Mutating a minibinder against a DUF2867 domain-containing protein

A phenylalanine on a target helix, with a cluster of arginines just beyond it, was the landmark of this site. The target was a DUF2867 domain-containing protein from Actinomycetes, possibly a single domain of it, and the binder was an 85-residue minibinder with three helices.

Target sequence: MTTVWVRRVEAPQVVPGGEDLTDSDYVSAFELTAPRARARTPEEWARATFEGAPAPVRWLLVGGWTLVLGLRLGPRTSPAHVLGWPVPDSGPDSITLAAASRLVAARNVVVVDGARVVWVTSVRFHGRVGRAVWAVAAPVHHLAVPFLLGRAGRRG

Starting binder: EEEEELDARLRDLGFSPKTRRKLLKLVSVVQFYFVRIFRRADAREDAAADSDDGDDDGEEESRELKAEAAIAFVLFLIAFLALLS

Backbone model:
Amino acid sequence: MTTVWVRRVEAPQVVPGGEDLTDSDYVSAFELTAPRARARTPEEWARATFEGAPAPVRWLLVGGWTLVLGLRLGPRTSPAHVLGWPVPDSGPDSITLAAASRLVAARNVVVVDGARVVWVTSVRFHGRVGRAVWAVAAPVHHLAVPFLLGRAGRRG
Amino acid sequence: EEEEELDARLRDLGFSPKTRRKLLKLVSVVQFYFVRIFRRADAREDAAADSDDGDDDGEEESRELKAEAAIAFVLFLIAFLALLS
């Protein structure tokens, strides 16, 4: 019996790497429970979630990130990036994806702990426009993470 | 619940009730297309994994799904532009 499911959870106050999430304007977290969570590194989980997504979904994600949020992304295929997201920190228990624009600064931290994978997203707004743009984007983000993370768990 | 959170945030930003209703509707449409595109693309990959010949049909379906993603993205951009008006 393979039990793979994702639920929204309360975000931790601190993530690996010592970042204090209380300085963020927005934080959310999604937890995947999978018996073989440790079969992948955090980087492999991040890549399975974003780069492993179906092509039309990858196009929608990249389009939203660059054209709606204005995020400055790098190459889509690069060992230093995950679907264009810069990787400032990567280790055995977590990976951080970070990108910014004139509107927002966003981070995605993927933490692997036992039989759990936790995807933590934090955003800092740049002015009133950044706050408004993220308000519109967040409902789609709340679908994207559980759908994509759950898919990655089922295909692992 | 997601709708209530979005409405509250837009209210805090000072948007009129009319503008908030339009933005809520547009976001709902974008969410609908995201789910539709995701499920169809995912089902296609599952079907391709089980099939020996899905070359031309699979390629055409992938192009159609990319076109739908572009339409959903344009709708999302319209919601963004409405924020600026």

That landmark was the target's Phe147, and the arginines were Arg151, Arg154 and Arg155. The rest of the site was largely nonpolar helical surface, with target Arg128 and Arg131 at another edge. All structures and binding outcomes here were computed, and none was measured. Each round applied one or more mutations to the running best, which at first was the starting binder.

1. The first round combined p.Glu2Thr, p.Asp42Phe and p.Leu83Phe. Binder Glu2 had rested on target Pro139 and hydrogen-bonded to His142. Binder Asp42 had formed salt bridges with the arginine cluster, and Leu83 had lain against target Ala132, Val133 and Val136. From what the model said, the trio likely diminished binding greatly, and it was dropped. No reliable complex emerged, so there were no new contacts to read. Lost polar partners or crowding at position 83 were both plausible, but neither was isolated.

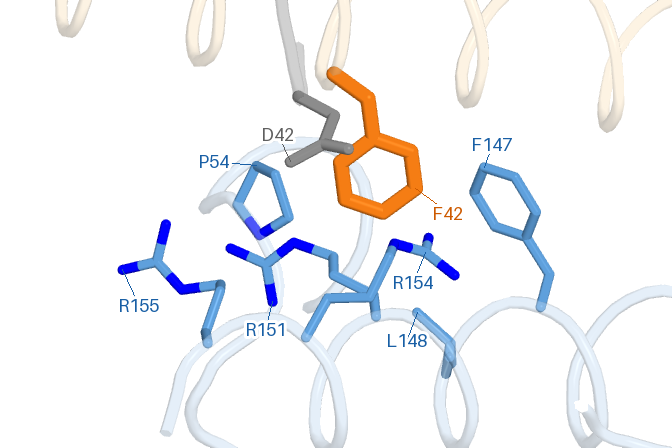
Binder p.Asp42Phe near target Phe147, Arg151, Arg154 and Arg155, with the old side chain gray, the new one orange and target residues blue. In every panel, a dashed line is a polar contact in that particular model; the discussion ignores those that don't recur across predictions.

2. Next came p.Gly14Pro, p.Asp42Val and p.Lys66Phe. The binder's loop residue Gly14 had grazed target Arg128, Asp42 had paired with the arginines, and Lys66 had leaned on target Pro56 and Trp59. For this variant, the interface was predicted to bind far worse, so the starting binder stayed. The model again could not place it with confidence. Proline forbids many backbone shapes that glycine allows and may have distorted the loop, though the other mutations could also have been responsible.

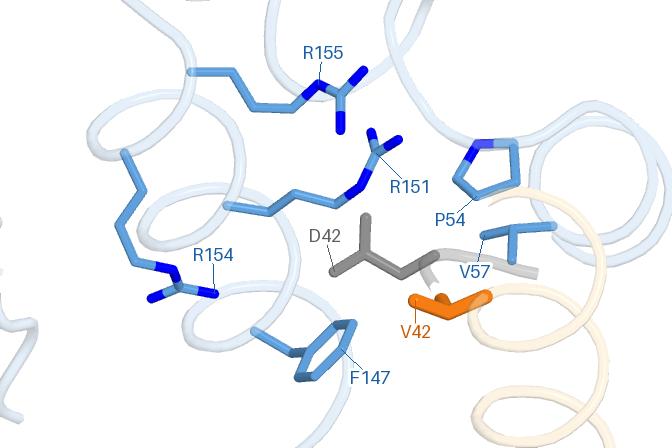
Binder p.Asp42Val with target Pro54, Phe147, Arg151, Arg154 and Arg155.

3. This round tested p.Glu5Tyr alone. Glu5, in the binder's first helix, had only brushed target Arg8 and His142. Swapped into the running best, the change severely impaired predicted binding and was discarded. The binding arrangement became uncertain, and such light original contacts did not explain so large a loss. Perhaps the acid complemented target Arg8, or the ring did not fit.

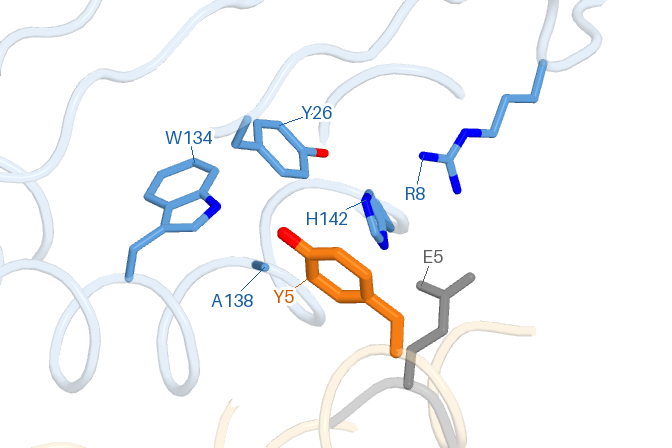
Binder p.Glu5Tyr beside target Arg8, Tyr26, Trp134 and His142.

4. Here p.Phe38Met, p.Asp42Lys and p.Leu65Glu went in together. Phe38, in the binder's second helix, had pressed against target Val57, Phe147, Leu148 and Arg151. Binder Asp42 had its salt bridges, and Leu65 had touched target Pro56. In terms of modelled binding, the set made the binder superior, and it became the running best. Met38 kept target Phe147 and Leu148 and reached Pro54, while binder Glu65 and Glu61 both met target Pro56. Lys42 merely skimmed target Arg154, and binder Asp46 lost its bridge to target Arg155. Flexible methionine may have suited this nonpolar patch better than a rigid ring, although no mutation could be credited separately. The Asp42 salt bridges were evidently dispensable in this combination.

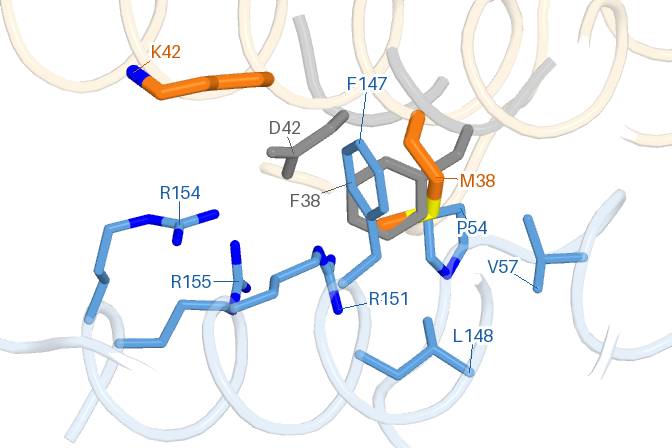
Binder p.Phe38Met and p.Asp42Lys among target Pro54, Phe147, Leu148, Arg151 and Arg154.

5. The single mutation p.Lys42Phe replaced the lysine at the fringe of target Arg154. By the model's account it likely diminished binding, so Lys42 stayed. The new ring lay against target Arg151, but binder Phe34 lost target Phe147 and binder Met38 traded target Pro54 for Val57. The added contact may have come at the cost of disturbing the neighboring nonpolar fit.

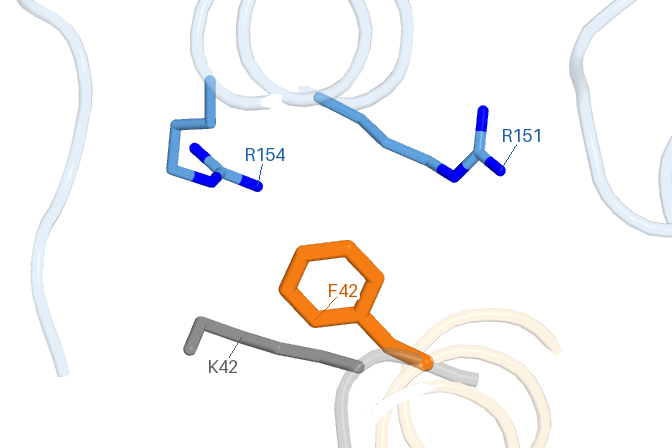
Binder p.Lys42Phe next to target Arg151 and Arg154.

6. Back in the first helix, p.Arg9Thr shortened a side chain that had rested on target Ala135. This variant's interface was computed to bind better, and it took over as the running best. Thr9 kept that contact, and binder Asp12 gained a salt bridge with target Arg131. One reading was that the bulky arginine had hindered the neighboring pair, whether by getting in the way or by occupying Asp12 itself.

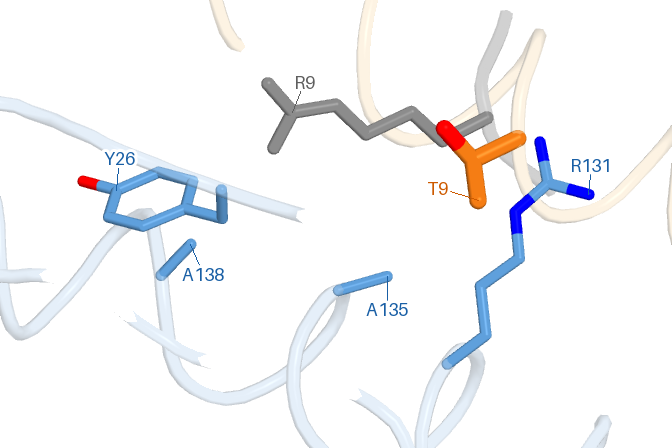
Binder p.Arg9Thr with target Tyr26, Arg131, Ala135 and Ala138.

7. The binder's third helix received p.Lys66Tyr and p.Phe73Leu. Lys66 by now only grazed target Pro56, while Phe73 covered target Leu60, Gly63 and Leu67. Added to the running best, the pair boosted predicted binding, and both were carried forward. Tyr66 spread across target Ala55, Pro56 and Trp59, and Leu73 kept Leu60 and Gly63 while giving up Leu67. Binder Ile37 also reached target Val57. Aromatic rings sit well against proline and tryptophan, which made Tyr66 an appealing explanation. However, it was never tested alone, and phenylalanine there had been part of the poorly rated set in round 2.

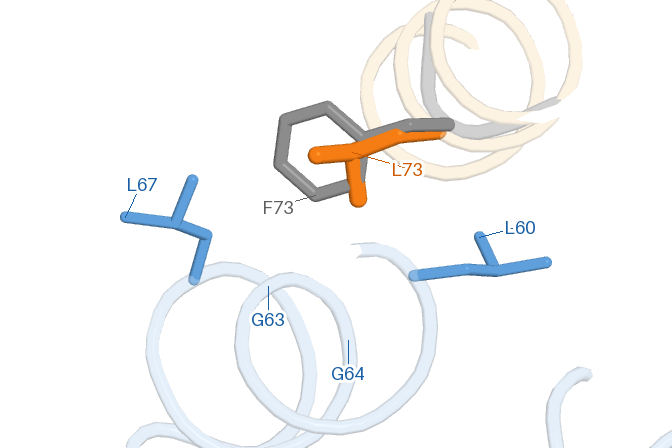
Binder p.Phe73Leu facing target Leu60, Gly63, Gly64 and Leu67.

8. This round paired p.Met38Phe with p.Ala69Gly. Binder Met38 had been nestled among target Pro54, Val57, Phe147 and Leu148, and Ala69 had touched target Pro56. As for binding, the pair presumably left the binder inferior to the running best in the model, and neither was kept. Phe38 contacted target Phe147, Leu148 and Arg151 but missed Pro54 and Val57, and Gly69 only brushed target Leu60. That was consistent with methionine fitting better, but glycine also tends to destabilize helices.

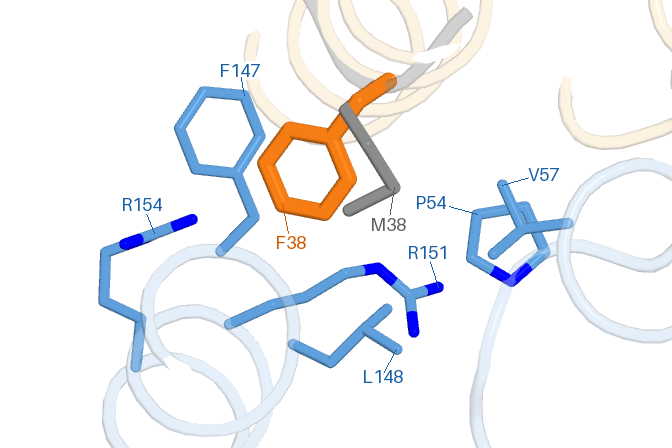
Binder p.Met38Phe amid target Pro54, Val57, Phe147, Leu148 and Arg151.

9. On its own, p.Ala69Asp changed the binder alanine that sat against target Pro56. The model indicated that it likely weakened binding, and the alanine stayed. Asp69 found no consistent partner. Binder Glu65 came off target Pro56, and binder Met38 and Ala41 lost target Val57 and Pro54, respectively. Aspartate is a poor helix former and is costly to keep beside a nonpolar surface, so either property may have loosened this region.

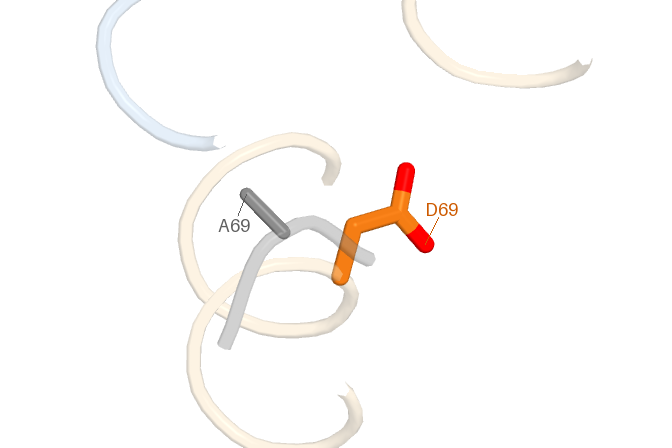
Binder p.Ala69Asp, with the old binder laid onto the new pose and no target residue close enough to draw.

10. With p.Thr9Lys, a long basic side chain replaced the threonine touching target Ala135. The variant's interface was predicted to bind about the same, so the running best was unchanged. Lys9 made no lasting target contact, while binder Ala69, Ala70 and Leu73 picked up target Trp59. The Ala135 contact thus seemed expendable, and the gain in round 6 was probably more about removing arginine specifically than removing positive charge.

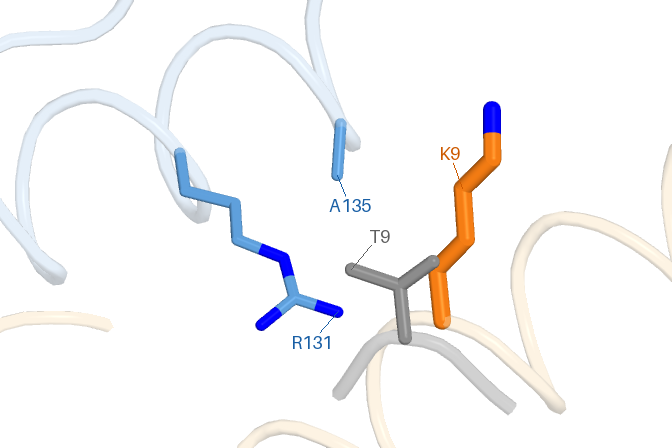
Binder p.Thr9Lys near target Arg131 and Ala135.

11. Next were p.Glu45Gln and p.Leu83Trp. Binder Glu45 had formed salt bridges with target Arg151 and Arg155, and Leu83 had fitted against target Ala132, Val133 and Val136. Put into the running best, they sharply impaired computed binding and were rejected. Gln45 retained just a hydrogen bond to target Arg155. Trp83 touched target Val129 and Ala132 but left Val133 and Val136. Both charge pairing and a snug aliphatic fit appeared to suffer, in unknown proportions.

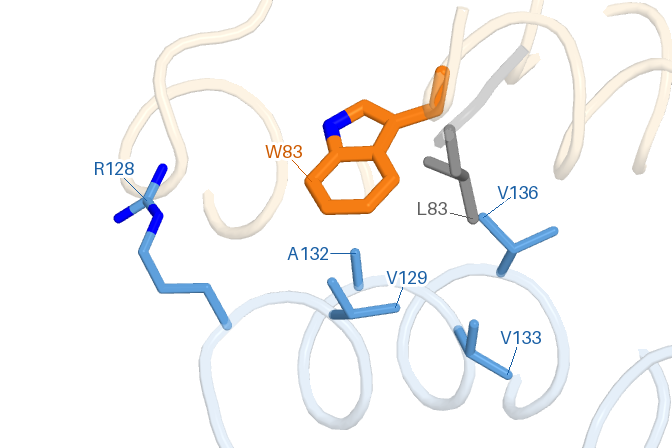
Binder p.Leu83Trp with target Val129, Ala132, Val133 and Val136.

12. This round combined p.Asp12Ala and p.Ala72Val. Binder Asp12 had bridged to target Arg131, and Ala72 had touched target Leu60. In predicted binding, they put the binder on par with the running best, which stayed in place. Ala12 barely reached target Arg131, Val72 kept target Leu60, and binder Phe34 shifted from target Val57 and Phe147 toward Leu60 and Val140. Either the salt bridge was worth little or valine compensated, which cast doubt on that bridge as the explanation for round 6.

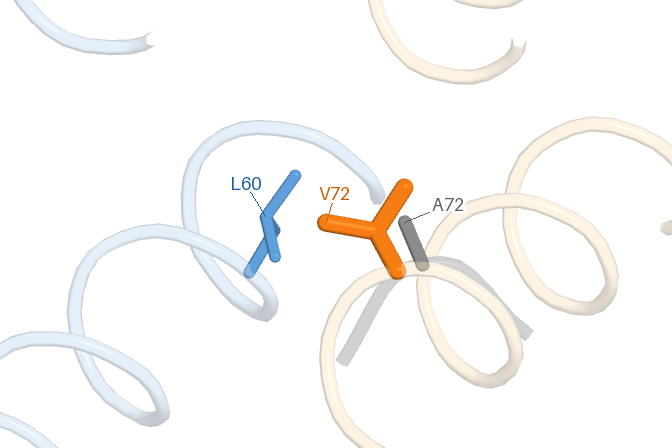
Binder p.Ala72Val against target Leu60.

13. Then came p.Phe34Tyr with p.Ala72Glu. Binder Phe34 had sat among target Val57, Leu143, Ala144 and Phe147, and Ala72 against target Leu60. Going by the model, the pair likely reduced binding drastically, and it was dropped. No trustworthy complex was predicted. Each mutation brought a polar group to a greasy surface, where shedding water would probably go unrewarded, so either could have done the damage.

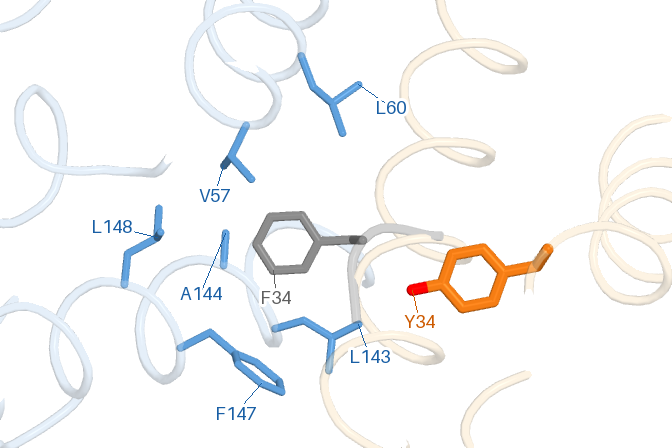
Binder p.Phe34Tyr, laid onto the earlier design's pose, among target Val57, Leu143, Ala144 and Phe147.

14. This set comprised p.Leu6Ile, p.Lys42Phe and p.Ala69Gly. Binder Leu6 had contacted target Ala135 and Val136, Lys42 had sat near the like-charged target Arg154, and Ala69 had met target Pro56. The resulting interface was expected to bind far worse, and the set was not kept. Ile6 moved to target Pro139, and Gly69 skimmed target Trp59 and Leu60. Phe42 reached target Pro54, Phe147 and Arg151, while binder Phe34 lost target Val57 and Phe147. This echoed round 5, suggesting that a ring at 42 displaced Phe34, although round 12 had tolerated a similar shift and the other mutations may have contributed.

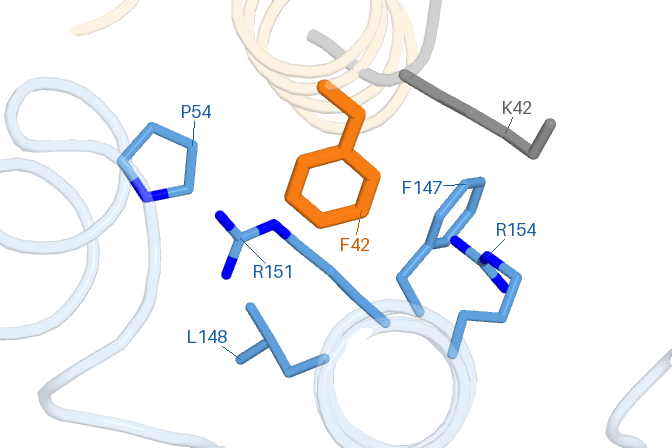
Binder p.Lys42Phe with target Pro54, Phe147, Arg151 and Arg154.

15. Here the mutations were p.Lys18Arg, p.Val30Ile and p.Glu65Val. Binder Lys18 had no regular target partner, Val30 had touched target Val140, and Glu65 had touched target Pro56. Introduced into the running best, they did not appreciably alter predicted binding and were not adopted. Arg18 stayed out of the interface, and Ile30 and Val65 kept their predecessors' partners. The Pro56 contact apparently did not require an acid at 65.

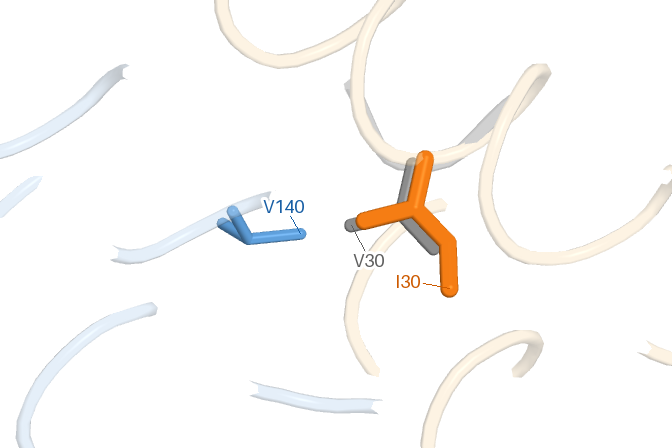
Binder p.Val30Ile beside target Val140.

16. This round brought p.Phe34Leu, p.Val35Ala and p.Ala72Tyr. Binder Phe34 had filled its nonpolar patch, Val35 had lain on target Leu143 and Phe147, and Ala72 on target Leu60. For modelled binding, the trio made the binder far inferior to the running best, and it was rejected. Leu34 kept target Val57 and Leu143 but lost Ala144 and Phe147, Ala35 hardly reached Leu143, and Tyr72 had no stable partner. Shrinking two neighbors probably underfilled the center of the interface, though the tyrosine may also have been a poor fit.

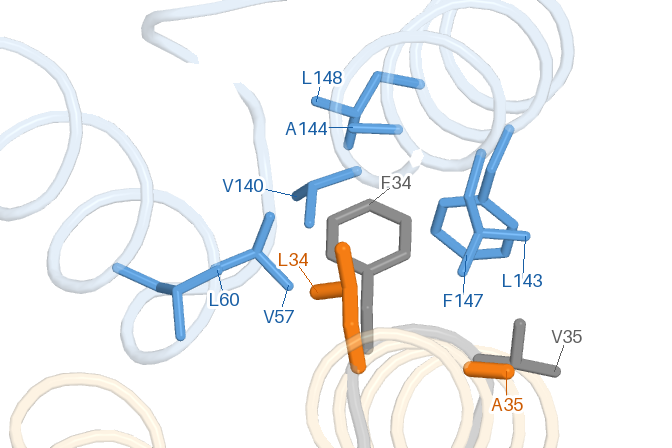
Binder p.Phe34Leu and p.Val35Ala facing target Val57, Leu143, Ala144 and Phe147.

The overall best was the round 7 design, carrying p.Arg9Thr, p.Phe38Met, p.Asp42Lys, p.Leu65Glu, p.Lys66Tyr and p.Phe73Leu. It was predicted to bind far better than the starting binder, with a confidently modelled interface.

Final binder: EEEEELDATLRDLGFSPKTRRKLLKLVSVVQFYFVRIMRRAKAREDAAADSDDGDDDGEEESREEYAEAAIALVLFLIAFLALLS

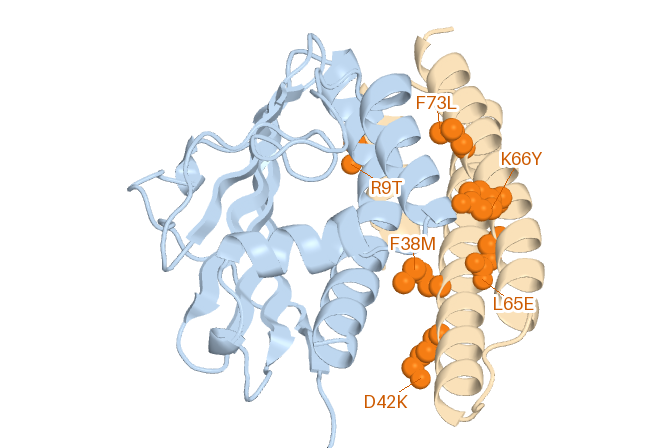
The whole final complex, with the target pale blue, the binder pale orange and side chains that differ from the start as orange spheres.

Overall, the predictions favored well-fitted nonpolar side chains across the center. Binder Phe34, Val35 and Met38 covered the target patch around Val57, Leu143 and Phe147, and Tyr66 lay over target Pro56 and Trp59. Binder Leu73, Phe76, Leu77, Phe80 and Leu83 extended that surface, though 76, 77 and 80 were never varied. Small nonpolar residues suited binder positions 69 and 72, with alanine at the former and alanine or valine at the latter. At the edges, the favored designs kept binder Glu2 and Gln31 hydrogen-bonded to target His142 and the Pro139 backbone, and binder Glu45 paired with target Arg151 and Arg155. Position 9 took threonine or lysine, and positions 12, 18, 30 and 65 looked tolerant.

The clearest things to avoid, each isolated by a single mutation, were tyrosine at binder position 5, arginine at 9, phenylalanine at 42 and aspartate at 69. The predictions also leaned against polar or smaller residues at 34, large rings at 83, charge or bulk at 72, glycine at 69 and neutralizing Glu45, but those warnings rested on combined mutations.